Edits to a Nanobody Against ADP-Ribosylation Factor

The target was a eukaryotic ADP-ribosylation factor: MGLALTKIWRNLFGKKDMRILMVGLDAAGKTTILYKLKLGEVVTTIPTIGFNVETVEYKNISFTVWDVGGQDKIRPLWRHYYSNTDGLIFVVDSNDRERINDARDELARMLSEDELRDAALLVFANKQDLPNAMSATDVTEKLQLSNIRNRHWYIQSTCATSGDGLYEGLDWLSRTLASKSSS

The starting nanobody, numbered sequentially like the target, was: QVQLQESGGGLVAAGGSLRLSCAASGNTSNIDIMGWYRQAPGKERELVASISSSGSTYYADSVKGRFTISRDNAKNTVYLAMASLKPEDTAVYYCAALEPRRVGGRPYPGGMKLYWGQGTQVTVSS

Predicted complex (target, then binder):
Amino acid sequence: MGLALTKIWRNLFGKKDMRILMVGLDAAGKTTILYKLKLGEVVTTIPTIGFNVETVEYKNISFTVWDVGGQDKIRPLWRHYYSNTDGLIFVVDSNDRERINDARDELARMLSEDELRDAALLVFANKQDLPNAMSATDVTEKLQLSNIRNRHWYIQSTCATSGDGLYEGLDWLSRTLASKSSS
Amino acid sequence: QVQLQESGGGLVAAGGSLRLSCAASGNTSNIDIMGWYRQAPGKERELVASISSSGSTYYADSVKGRFTISRDNAKNTVYLAMASLKPEDTAVYYCAALEPRRVGGRPYPGGMKLYWGQGTQVTVSS
């Protein structure tokens, strides 16, 4: 079954400590992506004092995963988890036409946060294995990604259950983050 | 499973000071962020200040420089020191505590639970 995704992950990101947030509406496939990357299998039984999200906590990389939407009173508190974020992964259900505009609105809110100003944006157009899924081009239009200014972004078609597209997206992200941190 | 009890509200003249306290009890081991919201008559409840268990703070622009949030983790208590109070600060102030959902020991913000106190009235007279 090919190379272990953990080894590929180390090759892409292992040189640097990185803080990556993975967000999206519920049911977009975020947890499946974590497990496919073998990150969900790393379980610490010792919580840090204060539930801090640190990029170093996974030896090199910290992930925070959450569902956006419907939480207006909690959303202002999310900034306690944004600081020093290098990359933002936004996971979209390409087959969920009903909520794609909600996803657009949540993405726009996140990109407007000062704490995320410098984060590179990777969009996973997930669930591309479904027969009526929107294409990556359709998702780009619906999320209004072409309107993004002064930010590196990329969209990658994925199927989290098979792992298709995950390496290609993460390869772009790792190269982009490496070029930004070069002086 | 988390109960929040506010104290310290009241009537104060403009330019005066108050100190709010909020003690958390119950299953508090997973509370990460504590903070204060306020709701003036006819307005939406808004975040005033928040503080993480590591001491990271946030303040709304309308109170920055006048209010100070602090926290005693051993007592599970958060404080709001309010100075230079204005009539516009009149509101019910609510303590809030955020319990993140955890996956593999990491917080999962989309599944977070926000607990509320019953509120304490702050009235600033002109």

All structures, and all gains, losses and ties in binding, were computed rather than measured.

1. The first candidate changed nanobody asparagine 30 to aspartate and tyrosine 108 to serine. Asn30, in CDR1, had no stable contact, while Tyr108, in CDR3, lay against target Val65. Predicted binding was essentially unchanged, and the starting design was kept. The pose shifted and neither new residue held the target, suggesting that the Val65 contact was dispensable at this stage.

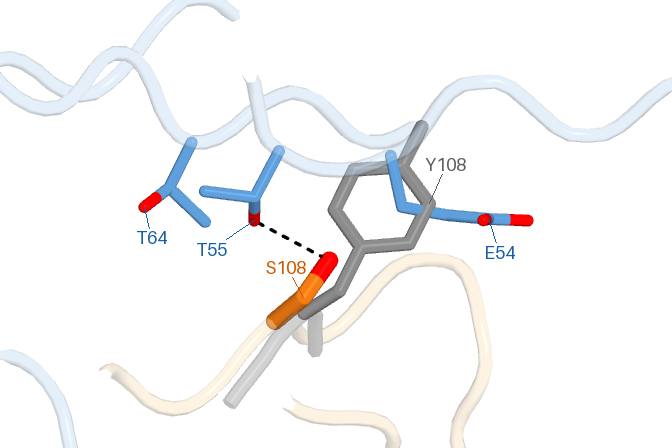
Tyrosine 108 to serine, overlaid near target Glu54, Thr55 and Thr64, with the old side chain gray, the new one orange and target residues blue. Dashes in these pictures mark polar contacts in a single prediction; only those that persist from model to model count as bonds in the text.

2. Asparagine 30 to isoleucine was paired with tyrosine 58 to glutamine. Tyr58, in CDR2, had both hydrogen-bonded to and rested against target Arg79. The variant's predicted affinity was lower than that of the best design so far. It could not be placed reliably on the target. Losing an aromatic face beside arginine may have mattered, but the edits were not tested separately.

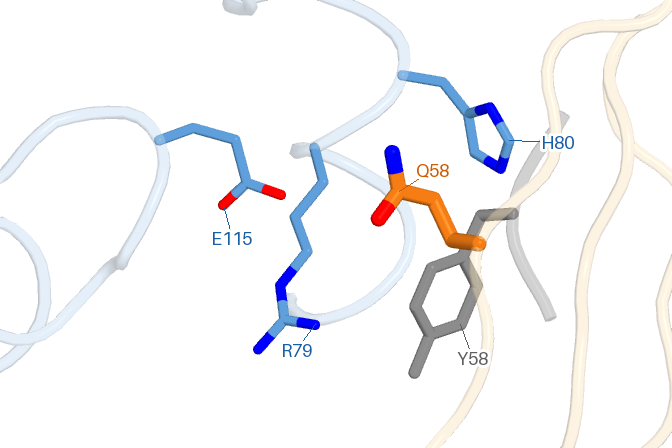
Tyrosine 58 to glutamine, with target Arg79, His80 and Glu115.

3. Arginine 102 to tyrosine altered a CDR3 residue that had only grazed target Pro47 and Gly50. Modelled affinity stood below that of the best design so far. The pose moved, and the tyrosine merely brushed target Tyr81. Such faint contacts did not explain the loss.

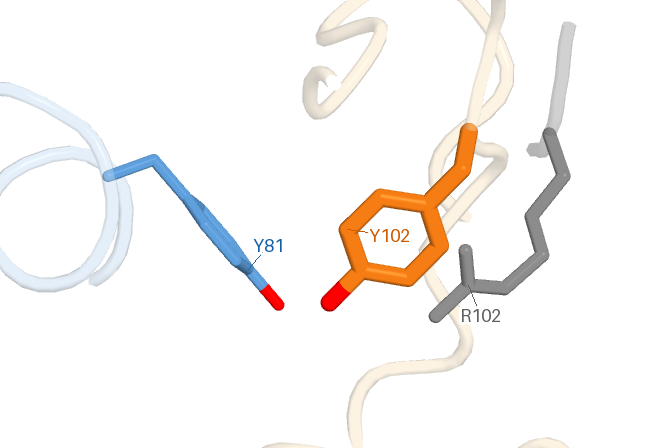
Arginine 102 to tyrosine, overlaid near target Tyr81.

4. Tyrosine 108 to valine replaced the ring on target Val65 with a short, branched side chain. This candidate was predicted to bind worse. In a shifted pose, the valine just reached target Thr55. Size alone was an unlikely cause, since the candidate carrying the smaller serine had held level.

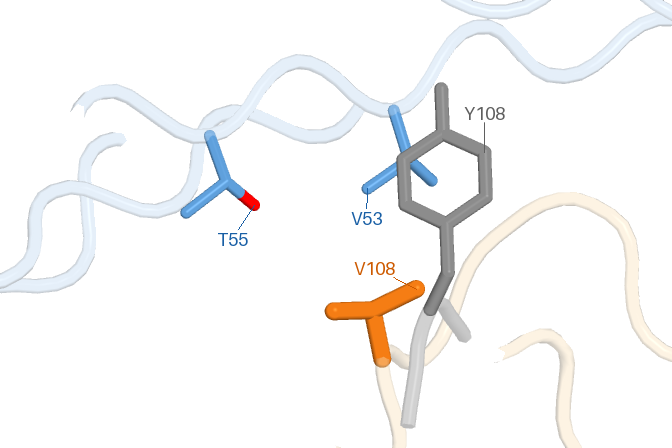
Tyrosine 108 to valine, overlaid near target Val53 and Thr55.

5. Proline 107 to lysine removed a CDR3 ring that had leaned on target Tyr81. The prediction showed no real change from the best design so far, which was retained. The binder shifted, bringing Lys107 and its own Pro109 against target Glu54. One set of contacts had apparently been traded for another of similar worth.

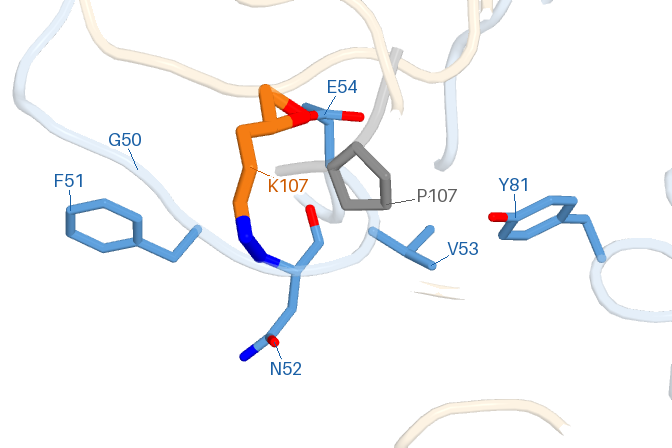
Proline 107 to lysine, with target Gly50 through Glu54 and Tyr81.

6. Tyrosine 58 to tryptophan accompanied glycine 110 to alanine. Tyr58 had engaged target Arg79, and the backbone of Gly110, in CDR3, had hydrogen-bonded to target Gln71. Computed affinity was about the same, and neither edit was kept. Trp58 still lay on Arg79, but both hydrogen bonds disappeared. In the shifted pose, binder Leu98 reached target Tyr81, and binder Arg106 formed a salt bridge with target Glu57 while approaching the like-charged Arg19. Gains and losses may have cancelled.

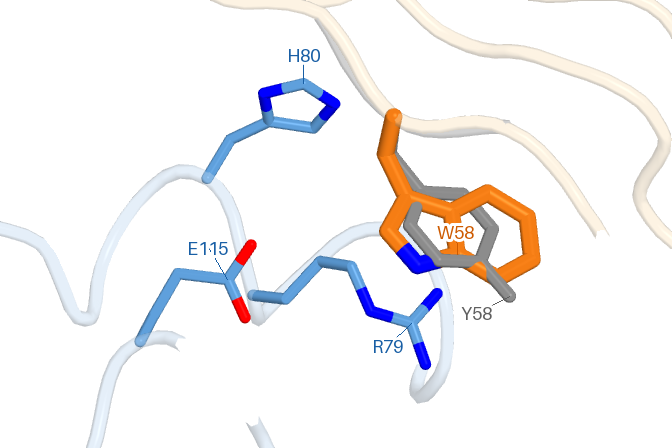
Tyrosine 58 to tryptophan, overlaid near target Arg79, His80 and Glu115.

7. Serine 50 to glycine and serine 53 to alanine both fell in CDR2. Ser50 had nestled against target His80 and hydrogen-bonded to it, whereas Ser53 had no lasting contact. Predicted affinity stood far below that of the best design so far, and no dependable pose emerged. Loss of the hydroxyl at His80 was the likelier cause, although neither edit was isolated.

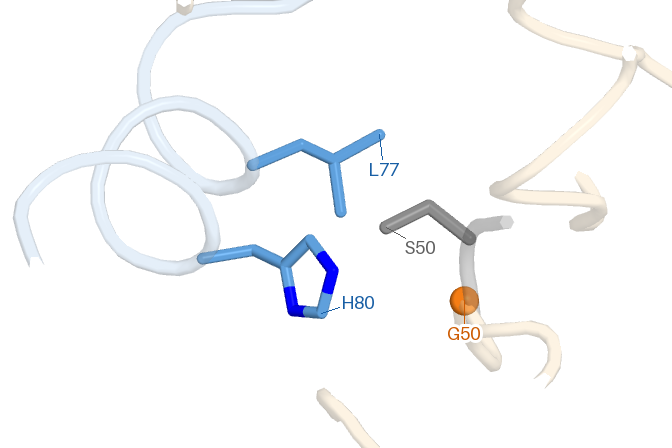
Serine 50 to glycine, with target Leu77 and His80.

8. Leucine 98 to isoleucine changed a CDR3 residue seated on target Ile74 and Leu77. The variant was expected to bind worse, and its position on the target was uncertain. Isoleucine is similarly hydrophobic but branches nearer the backbone, so this helical patch probably required a particular shape.

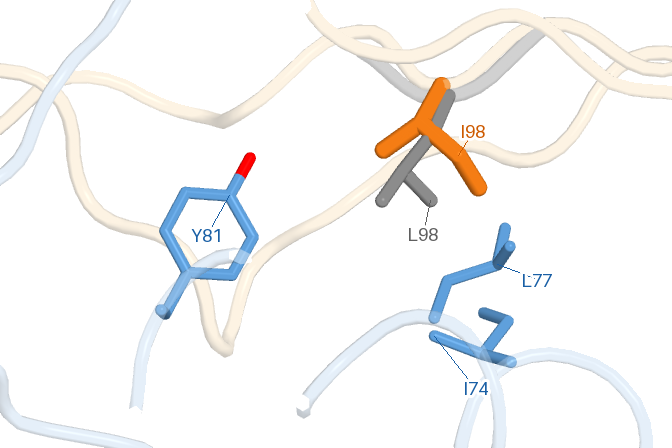
Leucine 98 to isoleucine, overlaid on the earlier pose with target Ile74, Leu77 and Tyr81.

9. Tyrosine 108 to tryptophan enlarged the ring that had touched target Val65. Predicted binding matched the best design so far, and the edit was set aside. The binder adopted a different pose, with the indole against target Arg19, Leu21, Thr64, Trp78, Asn84 and Thr85 and hydrogen bonds to Ser62 and Thr64. These contacts belonged to another arrangement, so they could not simply be added to the earlier ones.

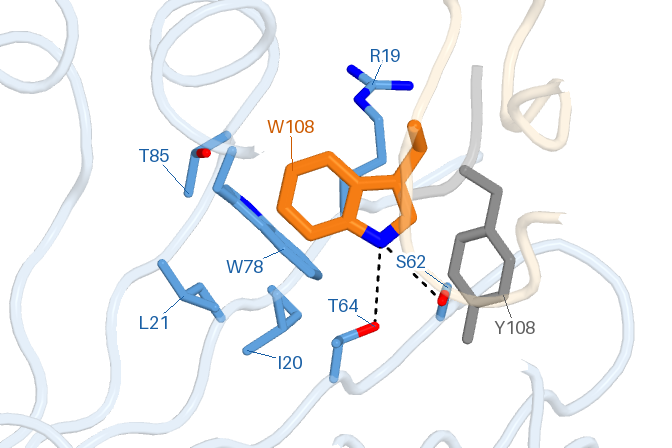
Tryptophan replacing tyrosine 108, overlaid near target Arg19, Leu21, Ser62, Thr64, Trp78 and Thr85.

10. Proline 107 to histidine again replaced the residue on target Tyr81. Modelled affinity was higher, and this candidate became the best design so far. His107 had no stable contact, but the pose shifted so that binder Leu98 met target Tyr81 and binder Met112 met target Trp66. The benefit was probably indirect, through loop shape. Removing proline was not sufficient in itself, since lysine had brought no gain.

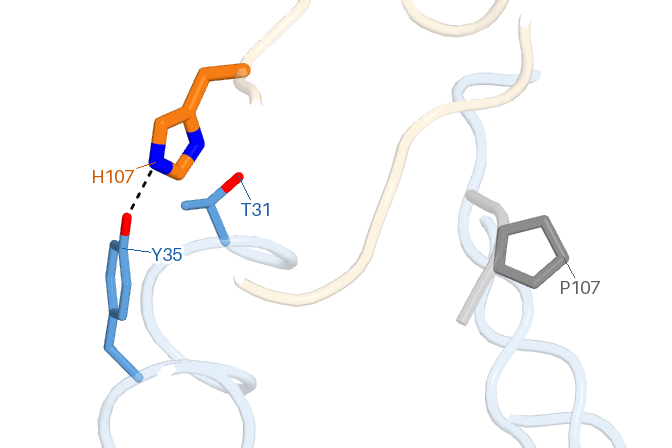
Proline 107 to histidine, overlaid near target Thr31 and Tyr35.

11. On the His107 design, proline 100 to phenylalanine was combined with arginine 106 to aspartate, both in CDR3. Pro100 had skimmed target Phe51 and Tyr81, and Arg106 had no steady partner. Predicted affinity rose above that of the best design so far, and both edits were carried forward. In a shifted pose, Phe100 settled against target Thr64, Trp66 and Tyr81. Asp106 formed a salt bridge with target Lys38 and a hydrogen bond to the backbone of Phe63. Binder Tyr108 reached target Tyr35, and His107 paired backbone to backbone with target Phe63 and Val65, which proline, lacking an amide hydrogen, could not have done fully. Aromatic packing, charge pairing and strand pairing plausibly reinforced one another.

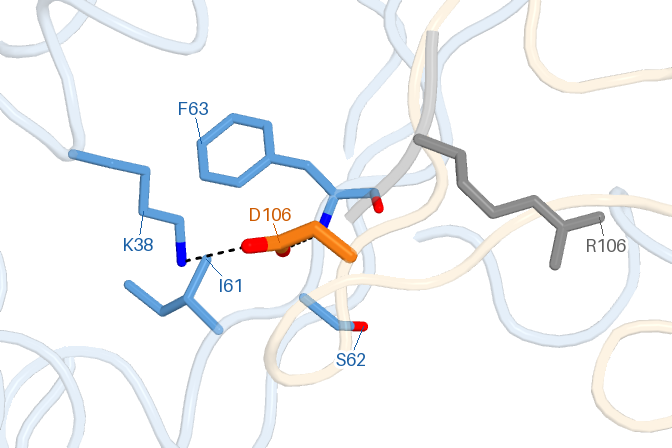
Arginine 106 to aspartate, overlaid near target Lys38, Ile61, Ser62 and Phe63.

12. Serine 52 to aspartate, in CDR2, came with tyrosine 108 to phenylalanine. Ser52 had touched target His80, and Tyr108 by now lay on target Leu34 and Tyr35. The variant was predicted to bind better and became the best design so far. Asp52 hydrogen-bonded to His80, while binder Ser56 lost its own bond to that residue. Phe108 kept Leu34 and exchanged Tyr35 for target Phe51. A carboxylate suits histidine and a plain ring suits nonpolar neighbors, so either edit could have contributed.

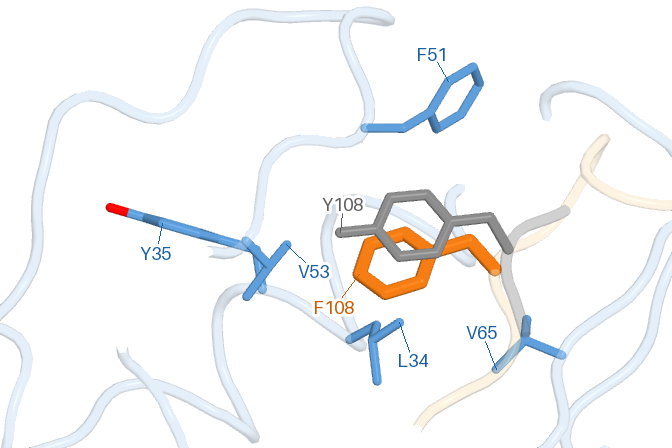
Tyrosine 108 to phenylalanine, with target Leu34, Tyr35, Phe51, Val53 and Val65.

13. Phenylalanine 100 to glycine removed the ring lying on target Thr64, Trp66 and Tyr81. The prediction was a large regression from the best design so far. Gly100 held nothing and the pose moved. Binder Asp106 lost its bonds to target Lys38 and Phe63, and binder Tyr58 lost a hydrogen bond to target Ser83. The ring had apparently anchored contacts well beyond its own.

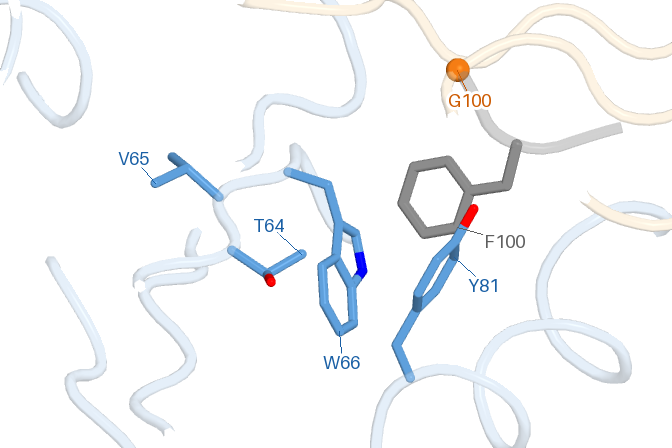
Phenylalanine 100 to glycine, with target Thr64, Val65, Trp66 and Tyr81.

14. Aspartate 106 to phenylalanine replaced the partner of target Lys38 and the Phe63 backbone. Computed affinity was lower. Phe106 packed against target Leu34 and Lys38, and binder Phe108 gained target Tyr35, but the salt bridge and hydrogen bond were gone. Extra nonpolar contact seemingly could not replace them.

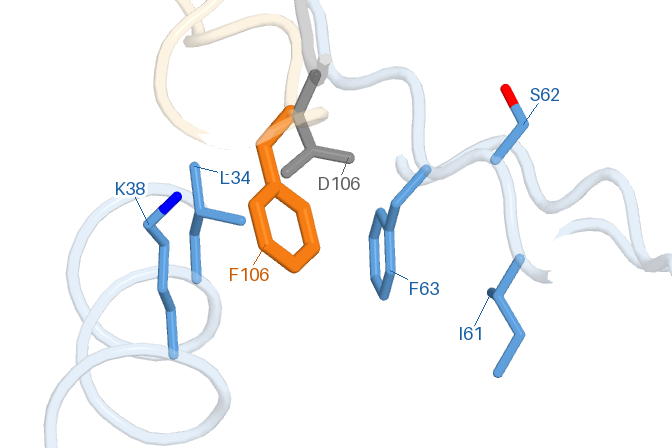
Aspartate 106 to phenylalanine, with target Leu34, Lys38, Ile61, Ser62 and Phe63.

15. Aspartate 32 to proline altered a CDR1 residue that had hydrogen-bonded to target Tyr81. Predicted affinity stood below that of the best design so far. The pose shifted, leaving Pro32 against target Glu54. Binder Phe100, Val103 and Asp106 lost, respectively, target Trp66, Val53 and the Lys38 salt bridge. The missing hydrogen bond or proline's stiff backbone may have displaced the binder.

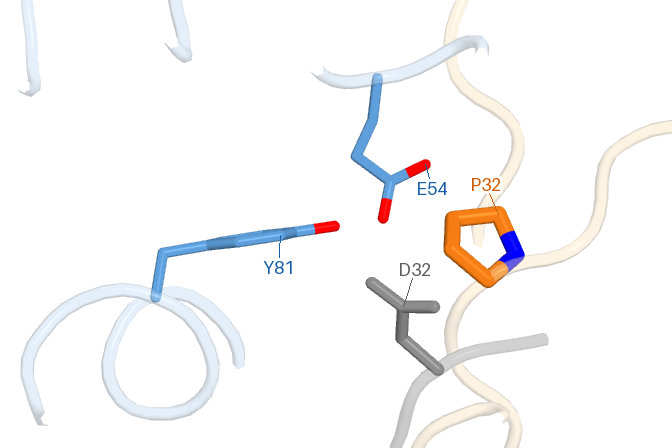
Aspartate 32 to proline, with target Glu54 and Tyr81.

The best design overall was candidate 12, carrying Asp52, Phe100, Asp106, His107 and Phe108. It was predicted to bind far better than the start, with a confidently modelled interface.

Its sequence was: QVQLQESGGGLVAAGGSLRLSCAASGNTSNIDIMGWYRQAPGKERELVASIDSSGSTYYADSVKGRFTISRDNAKNTVYLAMASLKPEDTAVYYCAALEFRRVGGDHFPGGMKLYWGQGTQVTVSS

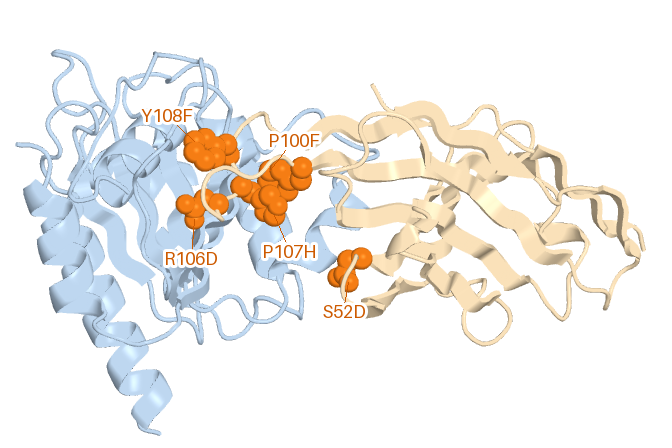
The final complex, with the target pale blue, the binder pale orange and side chains differing from the start as orange spheres.

The predictions favored a CDR3 spanning the target's strands and neighboring helices. They called for an aromatic ring at binder position 100 against target Trp66 and Tyr81, a carboxylate at 106 facing Lys38, and leucine at 98 on Ile74 and Leu77. Histidine at 107 supplied backbone pairing, and phenylalanine at 108 suited Leu34 and Phe51. Outside CDR3, the favored design offered hydrogen bonds from Asp32 to target Tyr81 and from Ser50 and Asp52 to target His80, with an aromatic residue at 58 beside Arg79. Its unedited framework held target Lys73, notably through Glu44.

The predictions disfavored glycine at 100, phenylalanine at 106, isoleucine at 98 and proline at 32, and, in the starting design, tyrosine at 102 and valine at 108. Paired edits also cautioned against removing the hydroxyl at 50 or the ring at 58.